# Side-chain requirements at a minibinder interface with HlyU

A proline in a loop of HlyU, a transcriptional activator from Pseudomonadota, marks the site considered here. It follows an isoleucine and a leucine, forming a short nonpolar stretch beside strands that carry both polar and hydrophobic side chains.

Target sequence: MSLFSSIKSIFSSAPSSPKEPEILPSEEYQGFTITPAPIQEDGGYRVNGLITKGDRQHDFIRADMLPSSDSCGVEMVRKAKQMIDQQGDGIF

Starting minibinder, 93 residues: SKEELRELALKDLRVLRDMVKAFLFFGEISEEEAEEALKTIEEIKEEVESGRYSEKNPKKLMKLFKKYVPDKGDKAIEITQDIIDLIRNLEKQ

The predicted pose of the binder on its target:
């Protein structure tokens, strides 16, 4: 039950994007959890994901487009690691 | 070794937990559905940590992913199958 209370978030009845992201396996980095979530758009995938640490979360949104969900996920992880290296817990 | 199989199962459970949080964050499952999945993951974790290896809860988790995320859950289903396979190996030892 403590895990449930730590992940509660505010839902809107209508997400801002009409296409739901594809959730890919998470990866741990320096105590952060990076979960890629590419969004399929117009013949490609947009870089998107979630970075968490404990109860804190950061919605990783970029405009970059790549041809596959897997390549998009790899790029999201790479950029997330760079941001963590630069800002640490300051990303929250 | 048995310790290596146990640690692999625990790692897979952590990945699934974090994927469920992402499914919830992006609105692909409801809070109620996330609660059920996370509770099941925690039960599997407790069983693995205590040496009480059973396929019951991993198979329940598989059904939850197939029911709640049939189109977007393929990776979670694959990881859940890996956990089932790891638990079968742990039971044999």

Each step makes one or two substitutions in the parent, meaning the best design so far. All structures and changes in binding are computational predictions, unconfirmed by measurement.

## Helix 1 against the target's loop and strands

The first step, V15S, is predicted to be very harmful to binding. In the parent, Val15 of binder helix 1 rests against the target's Pro25; with serine there, the binder cannot be placed reliably. A small polar side chain is presumably a poor partner for the nonpolar proline ring. The starting design is retained.

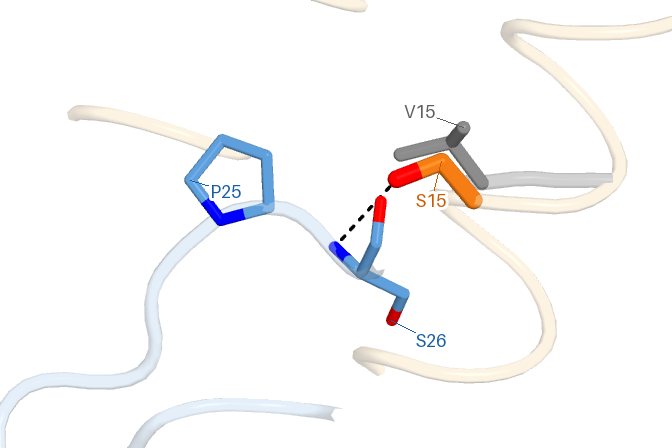
V15S beside target Pro25 and Ser26, with the old side chain in gray, the new one in orange and target residues in blue. Only one of the repeated predictions is pictured each time, with dashes for its possible hydrogen bonds; some don't hold up in repeat predictions, and the text doesn't count them.

Together, F26L and E35K probably impair binding severely. Binder Phe26 lies among the target's Pro21, Ile23, Ala37, Gly49 and Leu50, whereas Glu35, in helix 2, has no steady partner on the target. No dependable complex emerges for the variant, which is dropped. Leucine may be too small to span loop and strands as the ring does, although the charge reversal could also contribute.

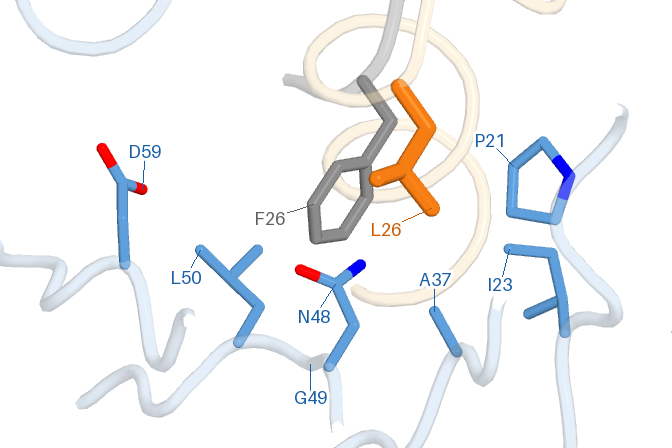
F26L among target Pro21, Ile23, Ala37, Gly49 and Leu50.

V15I is expected to leave the binder holding the target more tightly. Isoleucine meets target Pro25 just as valine does, and its extra carbon plausibly covers the ring more fully. A preference for nonpolar surface here would also account for the serine result. This variant becomes the parent.

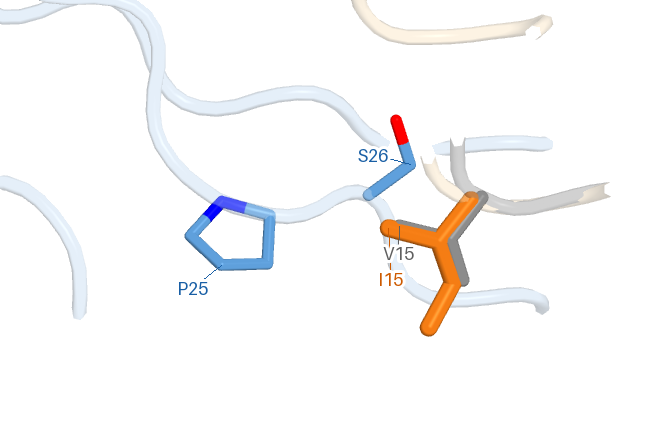
V15I beside target Pro25 and Ser26.

## The end of helix 1 and the adjoining loop

If F26H and E28K are both made, the parent is predicted to remain by far the better binder. Its Phe26 now also touches target Asn48, and its loop residue Glu28 lies against target Glu20 and Pro21. The variant has no credible placement. Histidine may be too polar for a largely hydrophobic pocket, but its effect cannot be separated from that of the lysine.

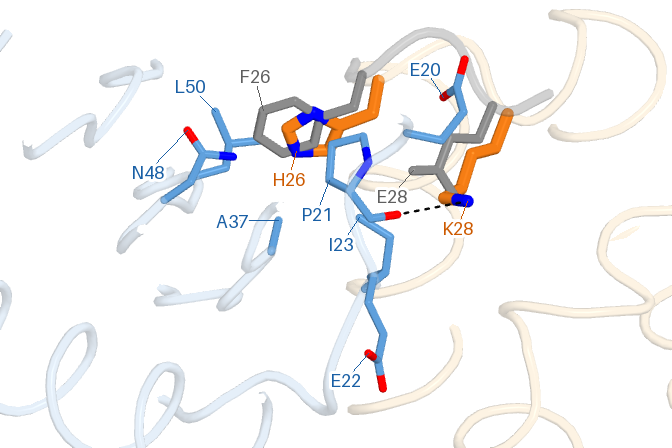
F26H and E28K near target Glu20, Pro21, Ile23, Ala37 and Leu50.

Computed against the parent, E28Y comes out strongly negative for binding. Tyrosine keeps the glutamate's contacts with target Glu20 and Pro21, reaches Ile23 and hydrogen-bonds to the Pro21 backbone. Binder Arg17 also gains a salt bridge to the target's own Glu28, and binder Lys72 a hydrogen bond to the Glu20 backbone. However, binder Ala22 loses target Ile23, and Phe26 loses target Asn48 and Gly49. The added contacts seem not to repay this disturbance of helix 1, and the substitution is discarded.

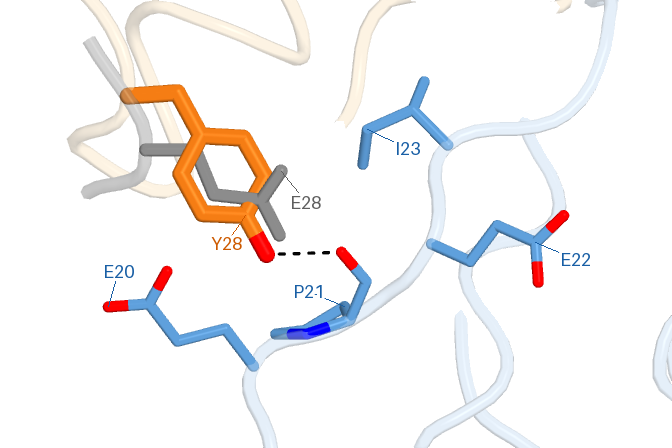
E28Y alongside target Glu20, Pro21, Glu22 and Ile23.

## Along helix 1 and into its loop

In combination, D18G and F23Y are predicted to benefit binding. Binder Asp18 touches target Thr33 and sits near the like charge of target Glu28; glycine removes that charge and forms a backbone hydrogen bond to target Thr35. Binder Tyr23 keeps the phenylalanine's contact with target Ile23. Elsewhere, binder Arg14 gains a salt bridge to target Glu28 and Ile15 a backbone hydrogen bond to target Ser26, while binder Glu28 parts from Pro21. Reduced repulsion and a closer approach of the helix are plausible causes, though neither substitution is tested alone. Both are carried forward.

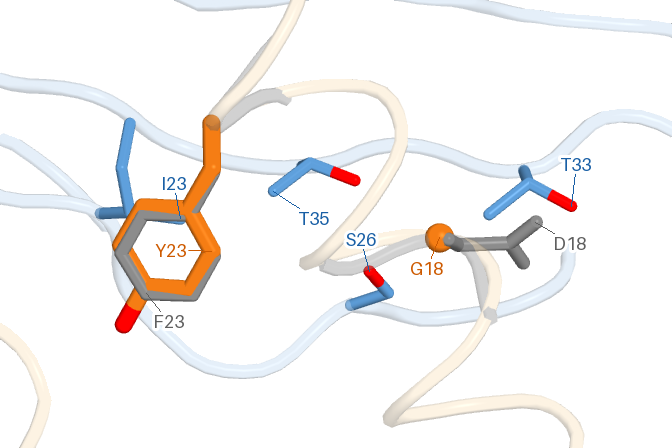
D18G and F23Y with target Ile23, Ser26, Thr33 and Thr35, the old binder superimposed on the new pose.

In the model, E4R renders the binder much less sticky toward the target. Glu4, near the beginning of binder helix 1, makes no lasting contact with HlyU, yet the arginine variant has no well-defined bound position. The contacts do not explain this result, and Glu4 stays.

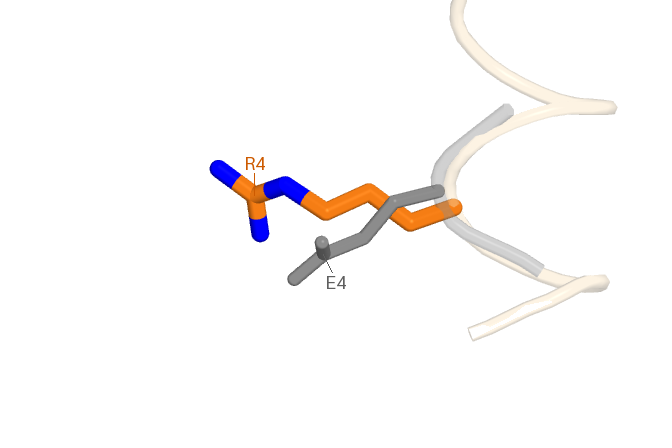
E4R superimposed on the parent's pose, with no target residue near enough to draw.

E28S probably impairs binding. The binder's glutamate lies against target Glu20 despite their shared charge, whereas serine only grazes it. The lost contact may cost more than the relief of repulsion returns, so that an apparent charge conflict is the lesser problem. The parent is unchanged.

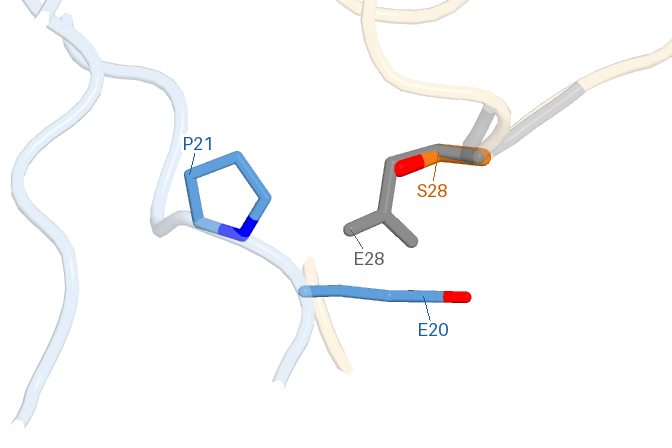
E28S near target Glu20 and Pro21.

Y23M with G27I is expected to leave the binder attached far less tightly. In the parent, Tyr23 leans on target Ile23, and Gly27, in the loop, has no steady target contact. The variant yields no trustworthy complex and is set aside. Either loss of the aromatic ring or restriction of the turn by a branched residue could be responsible.

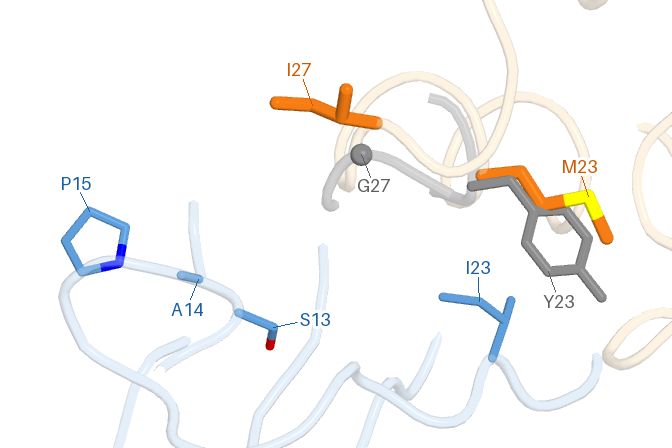
Y23M and G27I with target Ser13, Ala14, Pro15 and Ile23.

## The surface around target Ile23 and Pro25

Should M19V be made, the parent is predicted to be much the stronger binder, and it is therefore kept. Met19 of binder helix 1 extends along target Ile23, Leu24 and Pro25 and makes a backbone hydrogen bond to Ser26. With valine, the bound arrangement becomes uncertain. A short, branched side chain probably cannot follow the loop as flexible methionine does.

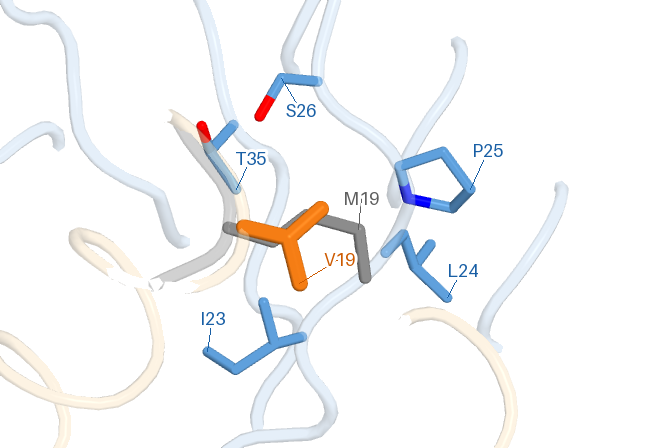
M19V superimposed on the parent's pose, near target Ile23, Leu24, Pro25, Ser26 and Thr35.

Relative to the parent, the computed outcome of I79K is sharply negative for binding. Ile79 reaches target Pro25 from binder helix 4, joining Ile15 and Met19 around the ring. The lysine variant cannot be positioned with confidence, perhaps because a charge is costly to bury in this nonpolar cluster. Isoleucine is retained.

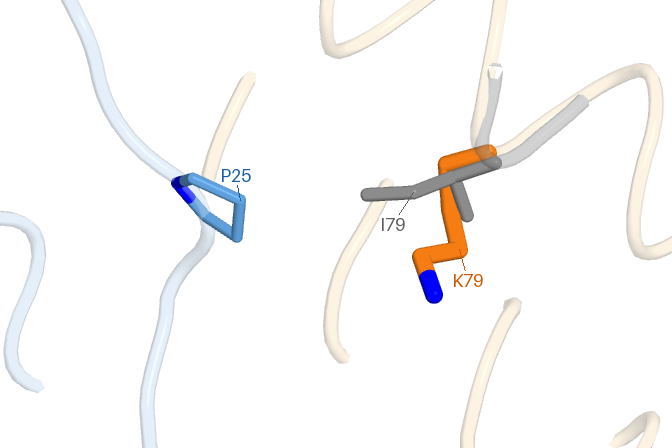
I79K superimposed on the parent's pose, beside target Pro25.

The pair A22L and G27L is modelled as highly detrimental to binding. Binder Ala22 fits against target Ile23 and Thr35, while Gly27 has no consistent partner. The variant finds no convincing position and is not kept. Leucine may crowd the space under helix 1, or the loop may need glycine's backbone freedom; this step cannot distinguish the two.

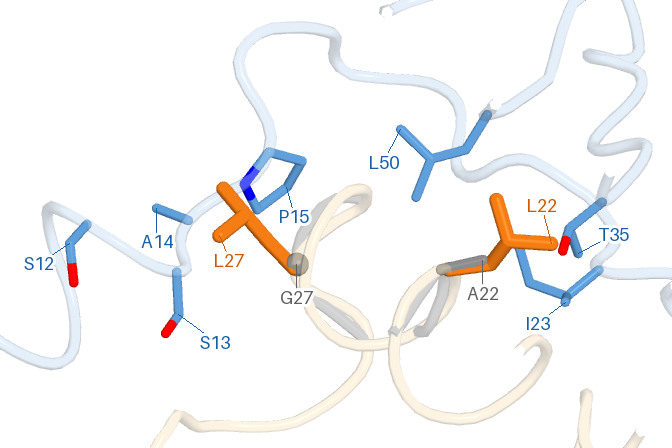
A22L and G27L superimposed on the parent's pose, with target Ser12 to Pro15, Ile23, Thr35 and Leu50.

Y23E probably weakens binding greatly. Where binder Tyr23 covers target Ile23, glutamate instead forms a salt bridge to target Arg62, with the binder in a different pose. A carboxylate presumably suits the isoleucine surface poorly, and the new bridge belongs to a rearranged complex, so it cannot be read as an addition to the existing interface. Tyrosine stays.

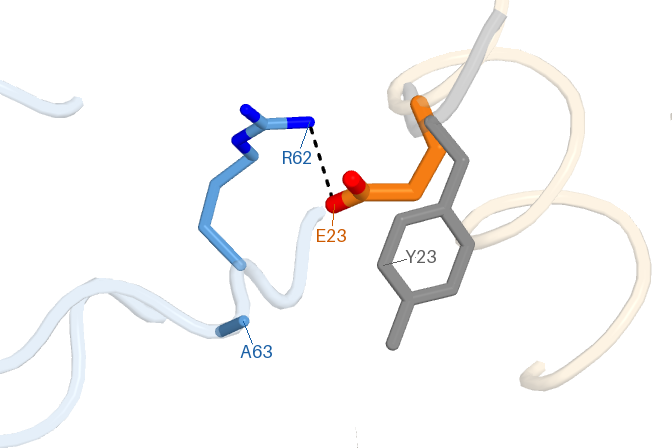
Y23E near target Arg62 and Ala63, the old binder superimposed on the new pose.

M19I is predicted to leave the binder with a much looser hold on the target. No reliable arrangement replaces methionine's contacts with target Ile23, Leu24 and Pro25. Isoleucine is hydrophobic and of similar size, but like valine it branches beside the backbone, which suggests that shape and reach matter. The parent stands.

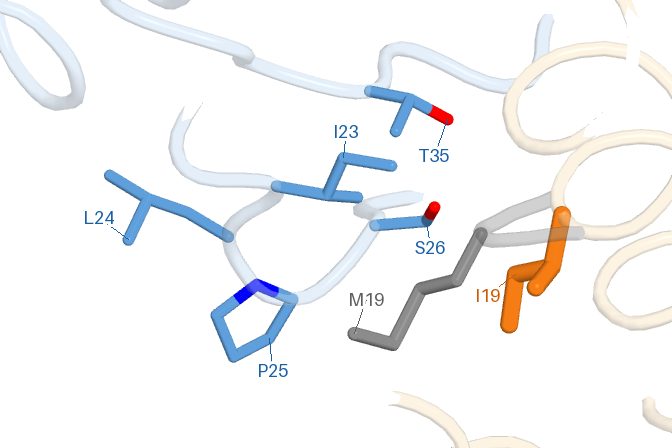
M19I with target Ile23, Leu24, Pro25, Ser26 and Thr35.

As modelled, M19L makes the binder far less sticky toward HlyU. Methionine's fit along the target loop again gives way to an ill-defined complex. Since leucine is well suited to helices, poor helix formation is unlikely to explain all three replacements. The simpler inference is that this position needs a long, unbranched side chain, and Met19 is kept.

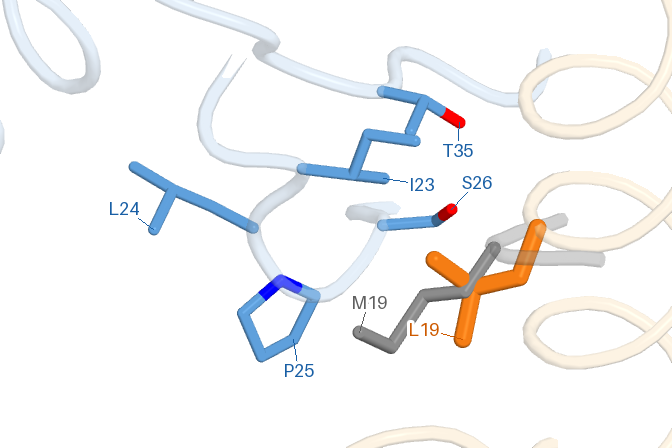
M19L with target Ile23, Leu24, Pro25, Ser26 and Thr35.

## The strands at target Leu50 and Asp59

With F25R in place, the parent is predicted to be outperformed as a binder. Phe25 of binder helix 1 contacts target Leu50, Gln57 and Asp59. Arginine keeps Leu50, gives up Gln57 and forms a salt bridge to Asp59, while neighbouring Phe26 loses target Ile23. Arginine appears to suit this mixed surface, offering an aliphatic stem to the leucine and a positive tip to the aspartate. The substitution is adopted.

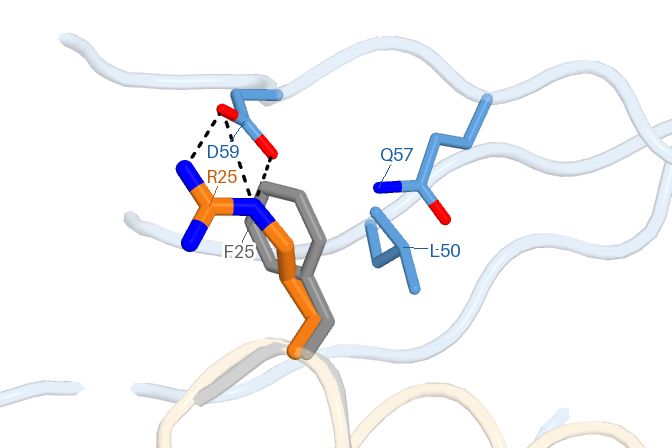
F25R beside target Leu50, Gln57 and Asp59.

## The interface as a whole

The best design overall carries V15I, D18G, F23Y and F25R. Its interface is modelled with confidence, and it is predicted to bind far better than the starting design.

Final sequence: SKEELRELALKDLRILRGMVKAYLRFGEISEEEAEEALKTIEEIKEEVESGRYSEKNPKKLMKLFKKYVPDKGDKAIEITQDIIDLIRNLEKQ

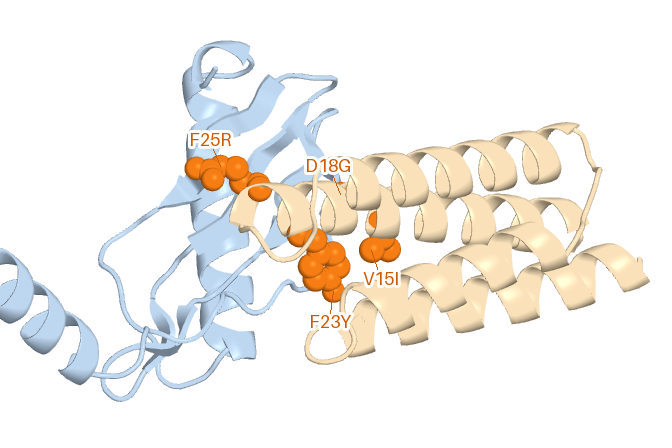
The final complex, with the target in pale blue, the binder in pale orange and side chains that differ from the start as orange spheres.

The predictions favor a binder that surrounds the target loop from Ile23 to Pro25 with closely fitted, largely nonpolar side chains: isoleucine at binder positions 15 and 79, unbranched methionine at 19 and probably an aromatic ring at 23. They also support keeping aromatic Phe26 between the target's loop and strands, small Ala22 against the target and flexible Gly27 in the turn, although these three are changed only in paired substitutions.

Around this core, the predictions favor accommodating the target's acidic strand residues. Binder Arg25 pairs with target Asp59, and binder Arg14 with target Glu28, a bridge that appears when Gly18 and Tyr23 enter together. They disfavor small polar or charged residues against the nonpolar loop, branching at position 19, tyrosine or serine in place of binder Glu28 and, for reasons the contacts do not reveal, arginine at position 4. New hydrogen bonds and salt bridges appear worthwhile only while helix 1 remains seated on the target.